User: The target is methylated-DNA--[protein]-cysteine S-methyltransferase from Candidatus Woesearchaeota, possibly just one domain of it: MRLDERVWAFVSKVPEGKVTTYGEIAKALGTKAFRAIGGALSRNPTPIVVPCHRVVKSNGGIGGFFGKKRLISKKRELLEKEGIRFKERSDGLYVDDFKRMLFRF

The starting binder is a nanobody: QVQLQESGGGLVQAGGSLRLSCAASGSSVSKNIMTWYRQAPGKQREWVATMTTLGVVLYASSVEGRFTLSRDNAKNTVYLQMNSLKPEDTAVYYCNLFKGGRHYWGQGTQVTVSS

Backbone model:
Amino acid sequence: MRLDERVWAFVSKVPEGKVTTYGEIAKALGTKAFRAIGGALSRNPTPIVVPCHRVVKSNGGIGGFFGKKRLISKKRELLEKEGIRFKERSDGLYVDDFKRMLFRF
Amino acid sequence: QVQLQESGGGLVQAGGSLRLSCAASGSSVSKNIMTWYRQAPGKQREWVATMTTLGVVLYASSVEGRFTLSRDNAKNTVYLQMNSLKPEDTAVYYCNLFKGGRHYWGQGTQVTVSS
């Protein structure tokens, strides 16, 4: 199975109301190819069904969405409607109660 | 059984508009993820737009700002308003309902945009 499909399969396991990280996906795949994982998420052919919006940064920062800054507000909206709360810091948005909200594979 | 019927396709000149409809039966558009895809001859099917069960809409970058996905729950129908059409929008457009891990497809409606 190609890398992109493996990434999408793991991401599909992340339930509504939880988030995961590039690091957790990398760990599940047995790789450190974080850029390749980010690329796979940007190429997701079925957004929402494969919930790439649930992938955040390892520090709980919201991160990007399809490589476009303007879509970060859409990512926030999707996650907030799923029950994720954010706290604002000077450098961006971070998942509130991140340890509890983190889904591990 | 879930059935989807697309309509509203046709021939239009570049810069024109069309409104596609997808009427669903056997399941509610408001309770399921609704997606439009398109497929041009010899190409892979391409994601166009998705409405979540919570009404949030996400668009492919190639159509954002030009296409609007909406729904009418009373008619159990989703709509794709397509403005500023380009020849590269020429494709068969498919409505999709995702329920219980399964995809349900309509038969498609042809959109042809002439230059």

With both chains numbered sequentially, rather than by an antibody scheme, what does the site look like?

Expert: The target offers a nonpolar loop stretch, Pro47, Ile48 and Val49, along with Phe65 and a helical surface running from Arg70 to Glu82. The nanobody's Ile33, Thr50 and Thr52 rest on Ile48, while its CDR2 residues Leu54 and Val56 meet the helix. Its Glu64 forms a salt bridge with the target's Arg70.

All structures and outcomes here come from computation, not from measured affinities. Each design is compared with the reference, meaning the best design so far.

User: What does L58E do to the starting nanobody?

Expert: The modelled interaction gets much weaker. Leu58, in CDR2, lies against the target's Phe65, and with glutamate there the model finds no reliable binding pose. A charged group probably pays too much to shed its water beside an aromatic ring. The start remains the reference.

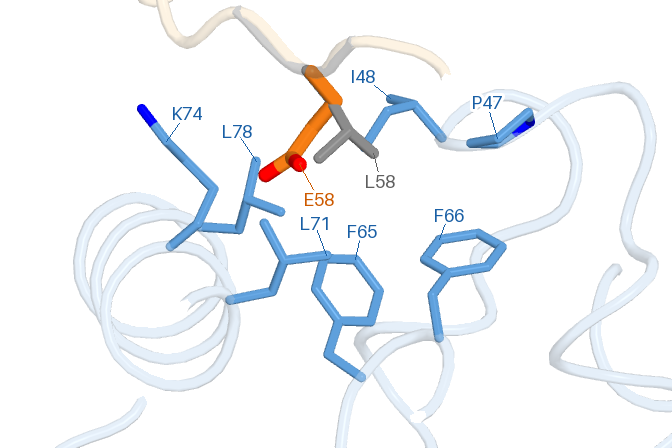
L58E is shown near the target's Pro47, Phe65 and Phe66, with the old side chain gray, the new one orange and target residues blue. These views use one predicted model apiece and draw its polar contacts as dashes; the discussion ignores those that don't recur across predictions.

User: How about L54Q with V56Y?

Expert: This design is far less likely to bind, by the model. In the reference, Leu54 touches the target's Lys81, and Val56 nestles against Glu77, Leu78 and Lys81. The variant has no dependable pose, so neither mutation can be singled out, and both are dropped.

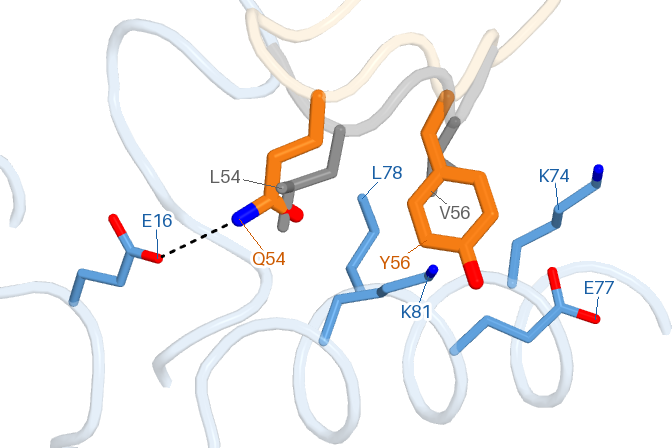
V56Y and L54Q appear with the target's Glu16, Glu77, Leu78 and Lys81.

User: And L58M?

Expert: It is predicted to bind much better and becomes the reference. Where leucine meets only the target's Phe65, methionine also reaches Pro47 and Phe66. Its flexible, nonpolar chain seems to fit this patch well, even though the nanobody's His103 loses contact with the target's Val49.

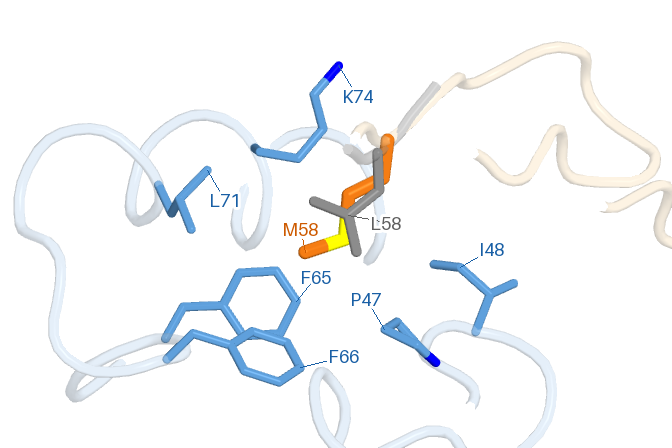
L58M is drawn with the target's Pro47, Phe65 and Phe66.

User: What happens with I33W and T50N?

Expert: The pair underperforms badly in silico and is not kept. Ile33, in CDR1, covers the target's Ile48 and Val49, and Thr50, in CDR2, also touches Ile48. Tryptophan adds bulk and asparagine a polar amide. Either might disturb this nonpolar cluster, but no trustworthy pose emerges to show how.

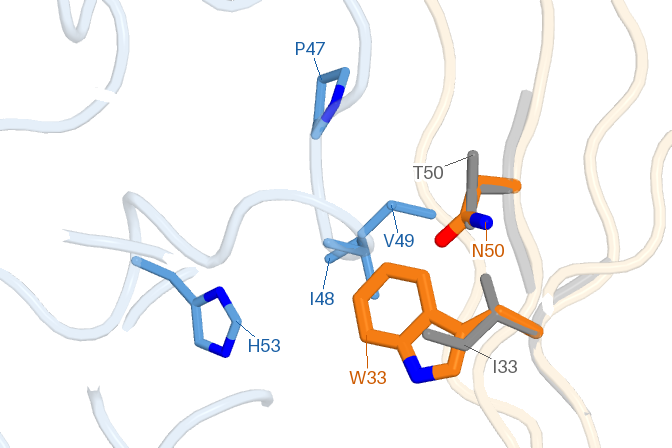
I33W and T50N are shown beside the target's Pro47, Ile48 and Val49.

User: What about V56F together with F98D?

Expert: They are expected to reduce affinity sharply, so the reference stands. Phe98, in CDR3, normally leans on the target's Val49, a poor partner for aspartate's charge. Phenylalanine may also be too large for Val56's place against the target helix. Both ideas are inferences, since the model cannot place this variant with confidence.

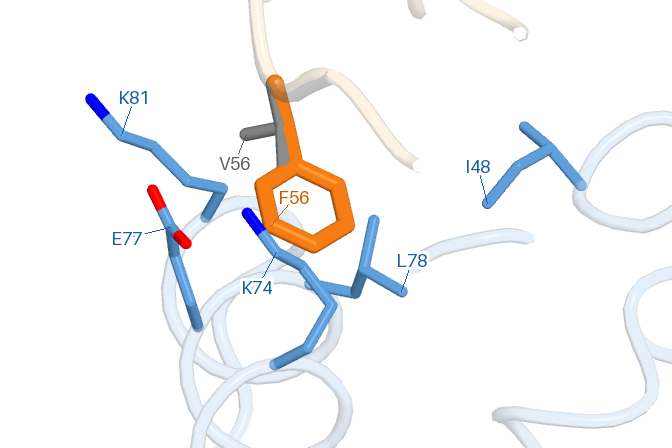
V56F appears with the target's Lys74, Glu77, Leu78 and Lys81.

User: Suppose T50V is combined with M58L, which restores leucine.

Expert: The modelled interaction gets stronger, and this is the new reference. Val50 keeps threonine's contact with the target's Ile48, while Leu58 holds Pro47 and Phe65 but gives up Phe66. Elsewhere, the nanobody's Trp47 gains the target's Pro45, His103 regains Val49, and Ser61 loses a hydrogen bond to Lys68.

This design differs from the start only by T50V, so that mutation accounts for its advantage over the start. Replacing a hydroxyl with a methyl plausibly suits Ile48. Whether leucine beats methionine alongside Val50 remains untested.

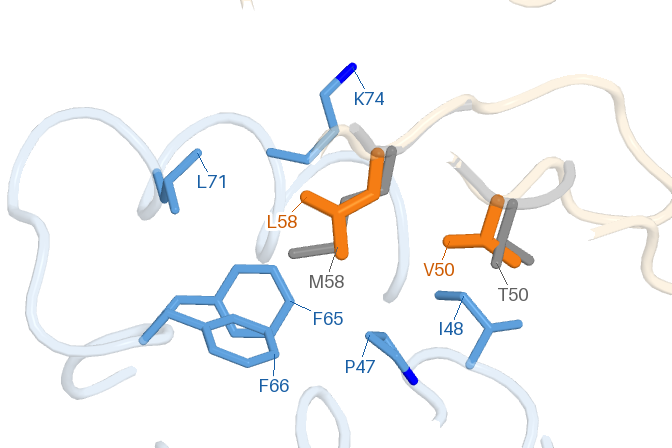
M58L and T50V are drawn with the target's Pro47, Ile48, Phe65 and Phe66.

User: How do V56T and F98L fare?

Expert: The design is predicted to bind much worse and is set aside. Thr56 still touches the target's Glu77 and Leu78, and now hydrogen bonds to Lys81. Leu98 still meets the target's Val49, although the nanobody's His103 loses it. These modest shifts do not readily explain so large a drop, but a new hydrogen bond clearly guarantees nothing.

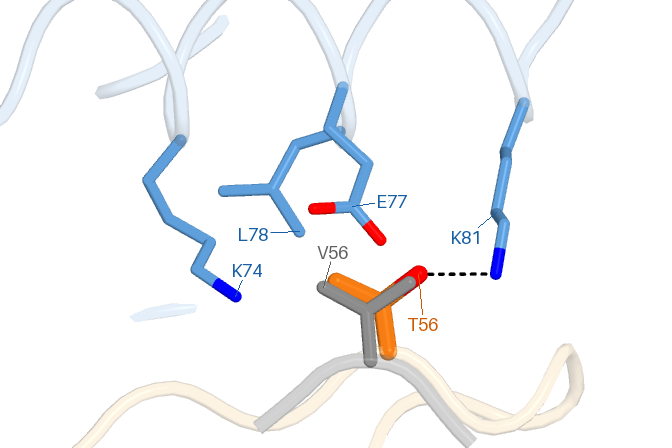
V56T is shown with the target's Glu77, Leu78 and Lys81.

User: What follows from I33Y and F98M?

Expert: Binding becomes far less likely, by the model, and neither is retained. Ile33 and Phe98 share the target's Val49, with Ile33 also covering Ile48. Adding a ring at one position and removing one at the other may spoil their joint fit, though no convincing pose is available to check.

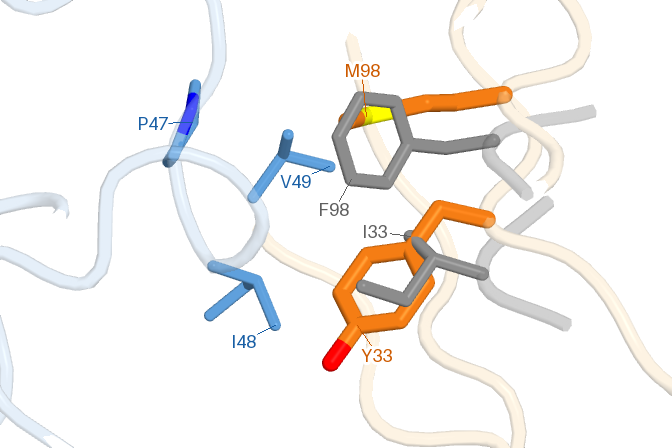
I33Y and F98M appear beside the target's Pro47, Ile48 and Val49.

User: And I33L, V50K and L54G together?

Expert: They underperform by a wide margin in silico, with no reliable pose, and are discarded. Lysine brings a charge to where Val50 meets the target's Ile48, leucine reshapes the neighboring contact made by Ile33, and glycine removes the side chain that touches the target's Lys81. Their effects cannot be separated.

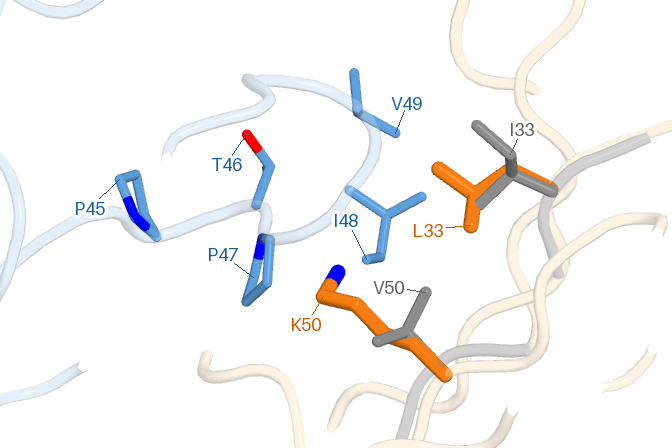
I33L and V50K are drawn with the target's Pro47, Ile48 and Val49.

User: What about I33F, V50I and H103I?

Expert: The modelled interaction weakens greatly, leaving the reference unchanged. The original residues all rest on the target's Ile48 or Val49. Every replacement is hydrophobic, yet the model settles on no clear pose, which suggests that shape matters here as well as nonpolar character.

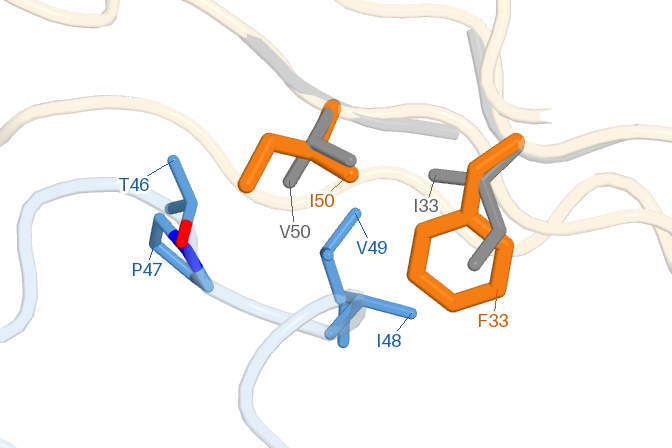
I33F and V50I are shown against the target's Ile48 and Val49.

User: How does F98L do when paired with H103Y?

Expert: A large loss of affinity is expected, so the pair is dropped. Both CDR3 positions contact the target's Val49 in the reference, and the variant's placement is uncertain. Both designs containing F98L fare poorly, hinting that the ring matters, but each carries another mutation.

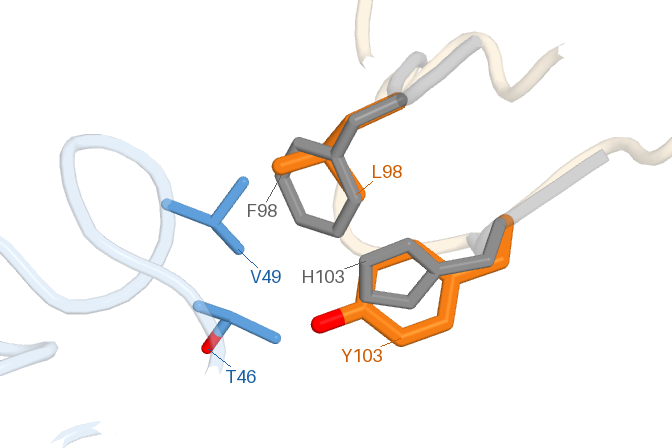
H103Y and F98L appear with the target's Thr46 and Val49.

User: What do V50I and L58T give?

Expert: They are predicted to bind far worse and are not carried forward. Isoleucine enlarges the side chain facing the target's Ile48, while threonine is shorter and more polar than the leucine on Pro47 and Phe65. Crowding or lost nonpolar contact could be responsible, but there is no firm pose to inspect.

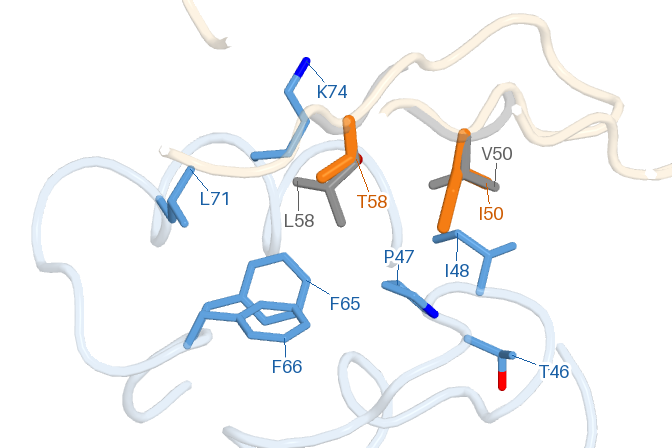
L58T and V50I are drawn with the target's Pro47, Ile48 and Phe65.

User: What about L54H, F98Y and G100Q?

Expert: This design outperforms the reference in silico and replaces it. Leu54 only rests against the target's Lys81. His54 keeps that contact, hydrogen bonds to the Lys81 backbone, and both touches and hydrogen bonds to the target's Glu16. Histidine's ring can donate and accept hydrogen bonds, which suits this polar spot.

Tyr98 keeps an aromatic ring on the target's Val49, and position 100, in CDR3, makes no consistent contact as either glycine or glutamine. His54 shows the clearest change, but no design isolates its contribution.

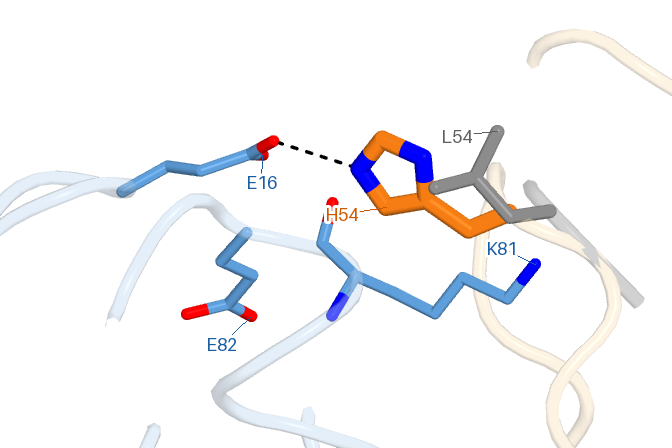
L54H is shown with the target's Glu16, Lys81 and Glu82.

User: And I33V, V56L and L58F?

Expert: The model makes this design much less likely to bind, so the reference holds. Val33 retains the target's Ile48 and Val49. Leu56 keeps Glu77 and Leu78 but loses Lys81, and Phe58 stays on Phe65 while trading Pro47 for Phe66, Leu71 and Lys74. The nanobody's His54 also stops nestling against the target's Glu16. The larger side chains may displace CDR2 despite the added contacts.

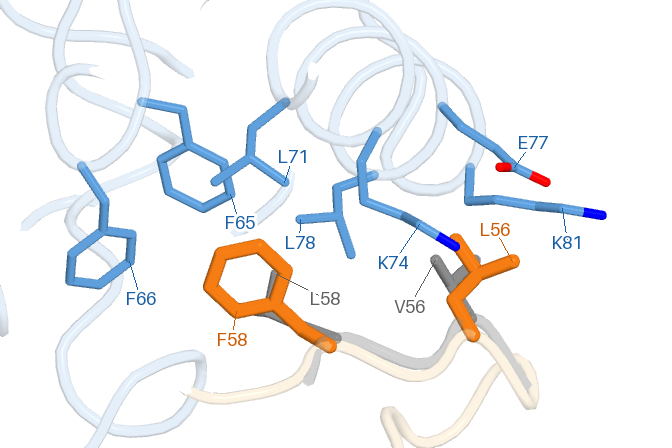
L58F and V56L appear with the target's Phe65, Phe66, Leu71, Glu77 and Leu78.

User: What happens with V56Y, V57T and L58I?

Expert: The modelled interaction gets far weaker, and none is kept. Tyr56 touches the target's Glu77 and Lys81 but misses Leu78. Val57's backbone hydrogen bond to the target's Lys74 gives way to a glancing contact from Thr57. Ile58 keeps Phe65 and swaps Pro47 for Ile48. The nanobody's Val50 picks up the target's Pro47, while His54 loses its close fit against Glu16. Together, these changes suggest that CDR2 sits differently.

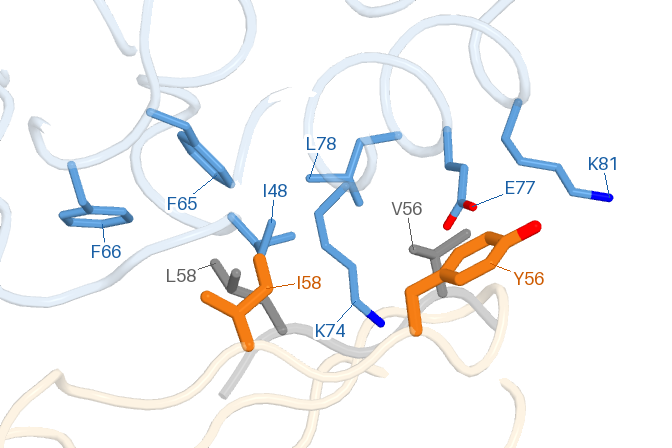
L58I and V56Y are drawn with the target's Ile48, Phe65, Glu77, Leu78 and Lys81.

User: How about V56D with L58Y?

Expert: They are expected to reduce affinity greatly and are dropped. Aspartate would put a negative charge where Val56 meets the target's Glu77 and Leu78, and tyrosine would add bulk where Leu58 meets Pro47 and Phe65. With no credible pose, the cause stays uncertain.

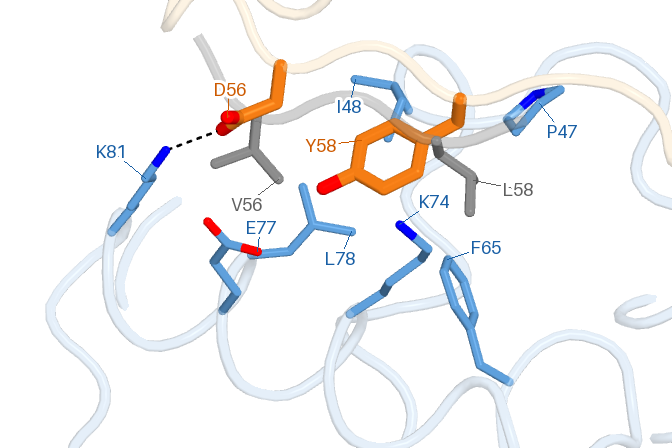
L58Y and V56D are shown with the target's Pro47, Phe65, Glu77 and Leu78.

User: Which design is best overall?

Expert: The one carrying T50V, L54H, F98Y and G100Q. It has a confidently modelled interface and is predicted to bind far better than the start.

Its sequence is: QVQLQESGGGLVQAGGSLRLSCAASGSSVSKNIMTWYRQAPGKQREWVAVMTTHGVVLYASSVEGRFTLSRDNAKNTVYLQMNSLKPEDTAVYYCNLYKQGRHYWGQGTQVTVSS

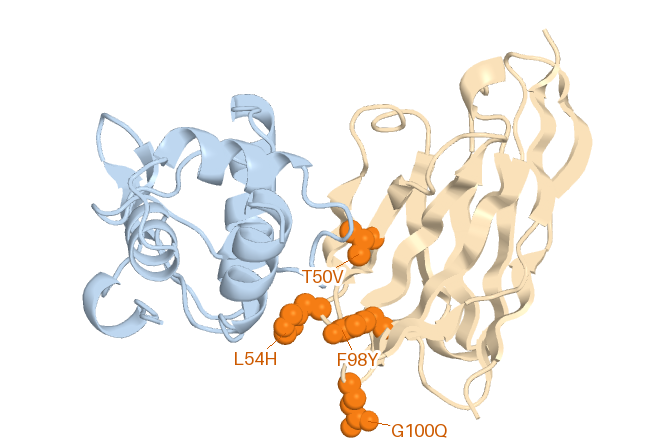
The whole final complex shows the target in pale blue and the binder in pale orange, with side chains that differ from the start as orange spheres.

User: What does this target want from a binder?

Expert: The predictions favor a close, largely nonpolar fit over the target's Pro47, Ile48 and Val49. On the binder, that means isoleucine at 33, valine rather than threonine at 50, and an aromatic ring at 98, supported by Trp47, Thr52 and His103. Position 58 suits leucine or methionine against the target's Phe65.

Along the target helix, they favor the binder's compact Val56 on Leu78, Val57's backbone hydrogen bond to Lys74, and Glu64's salt bridge to Arg70. Histidine at binder position 54 appears well matched to the target's Glu16 and Lys81.

The clearest thing to avoid is glutamate at binder position 58. Designs with charges at 50, 56 or 98 also fare poorly in the model, as does every design that replaces Ile33 or Val56. Those mutations all come in combinations, so they are cautions rather than individual verdicts.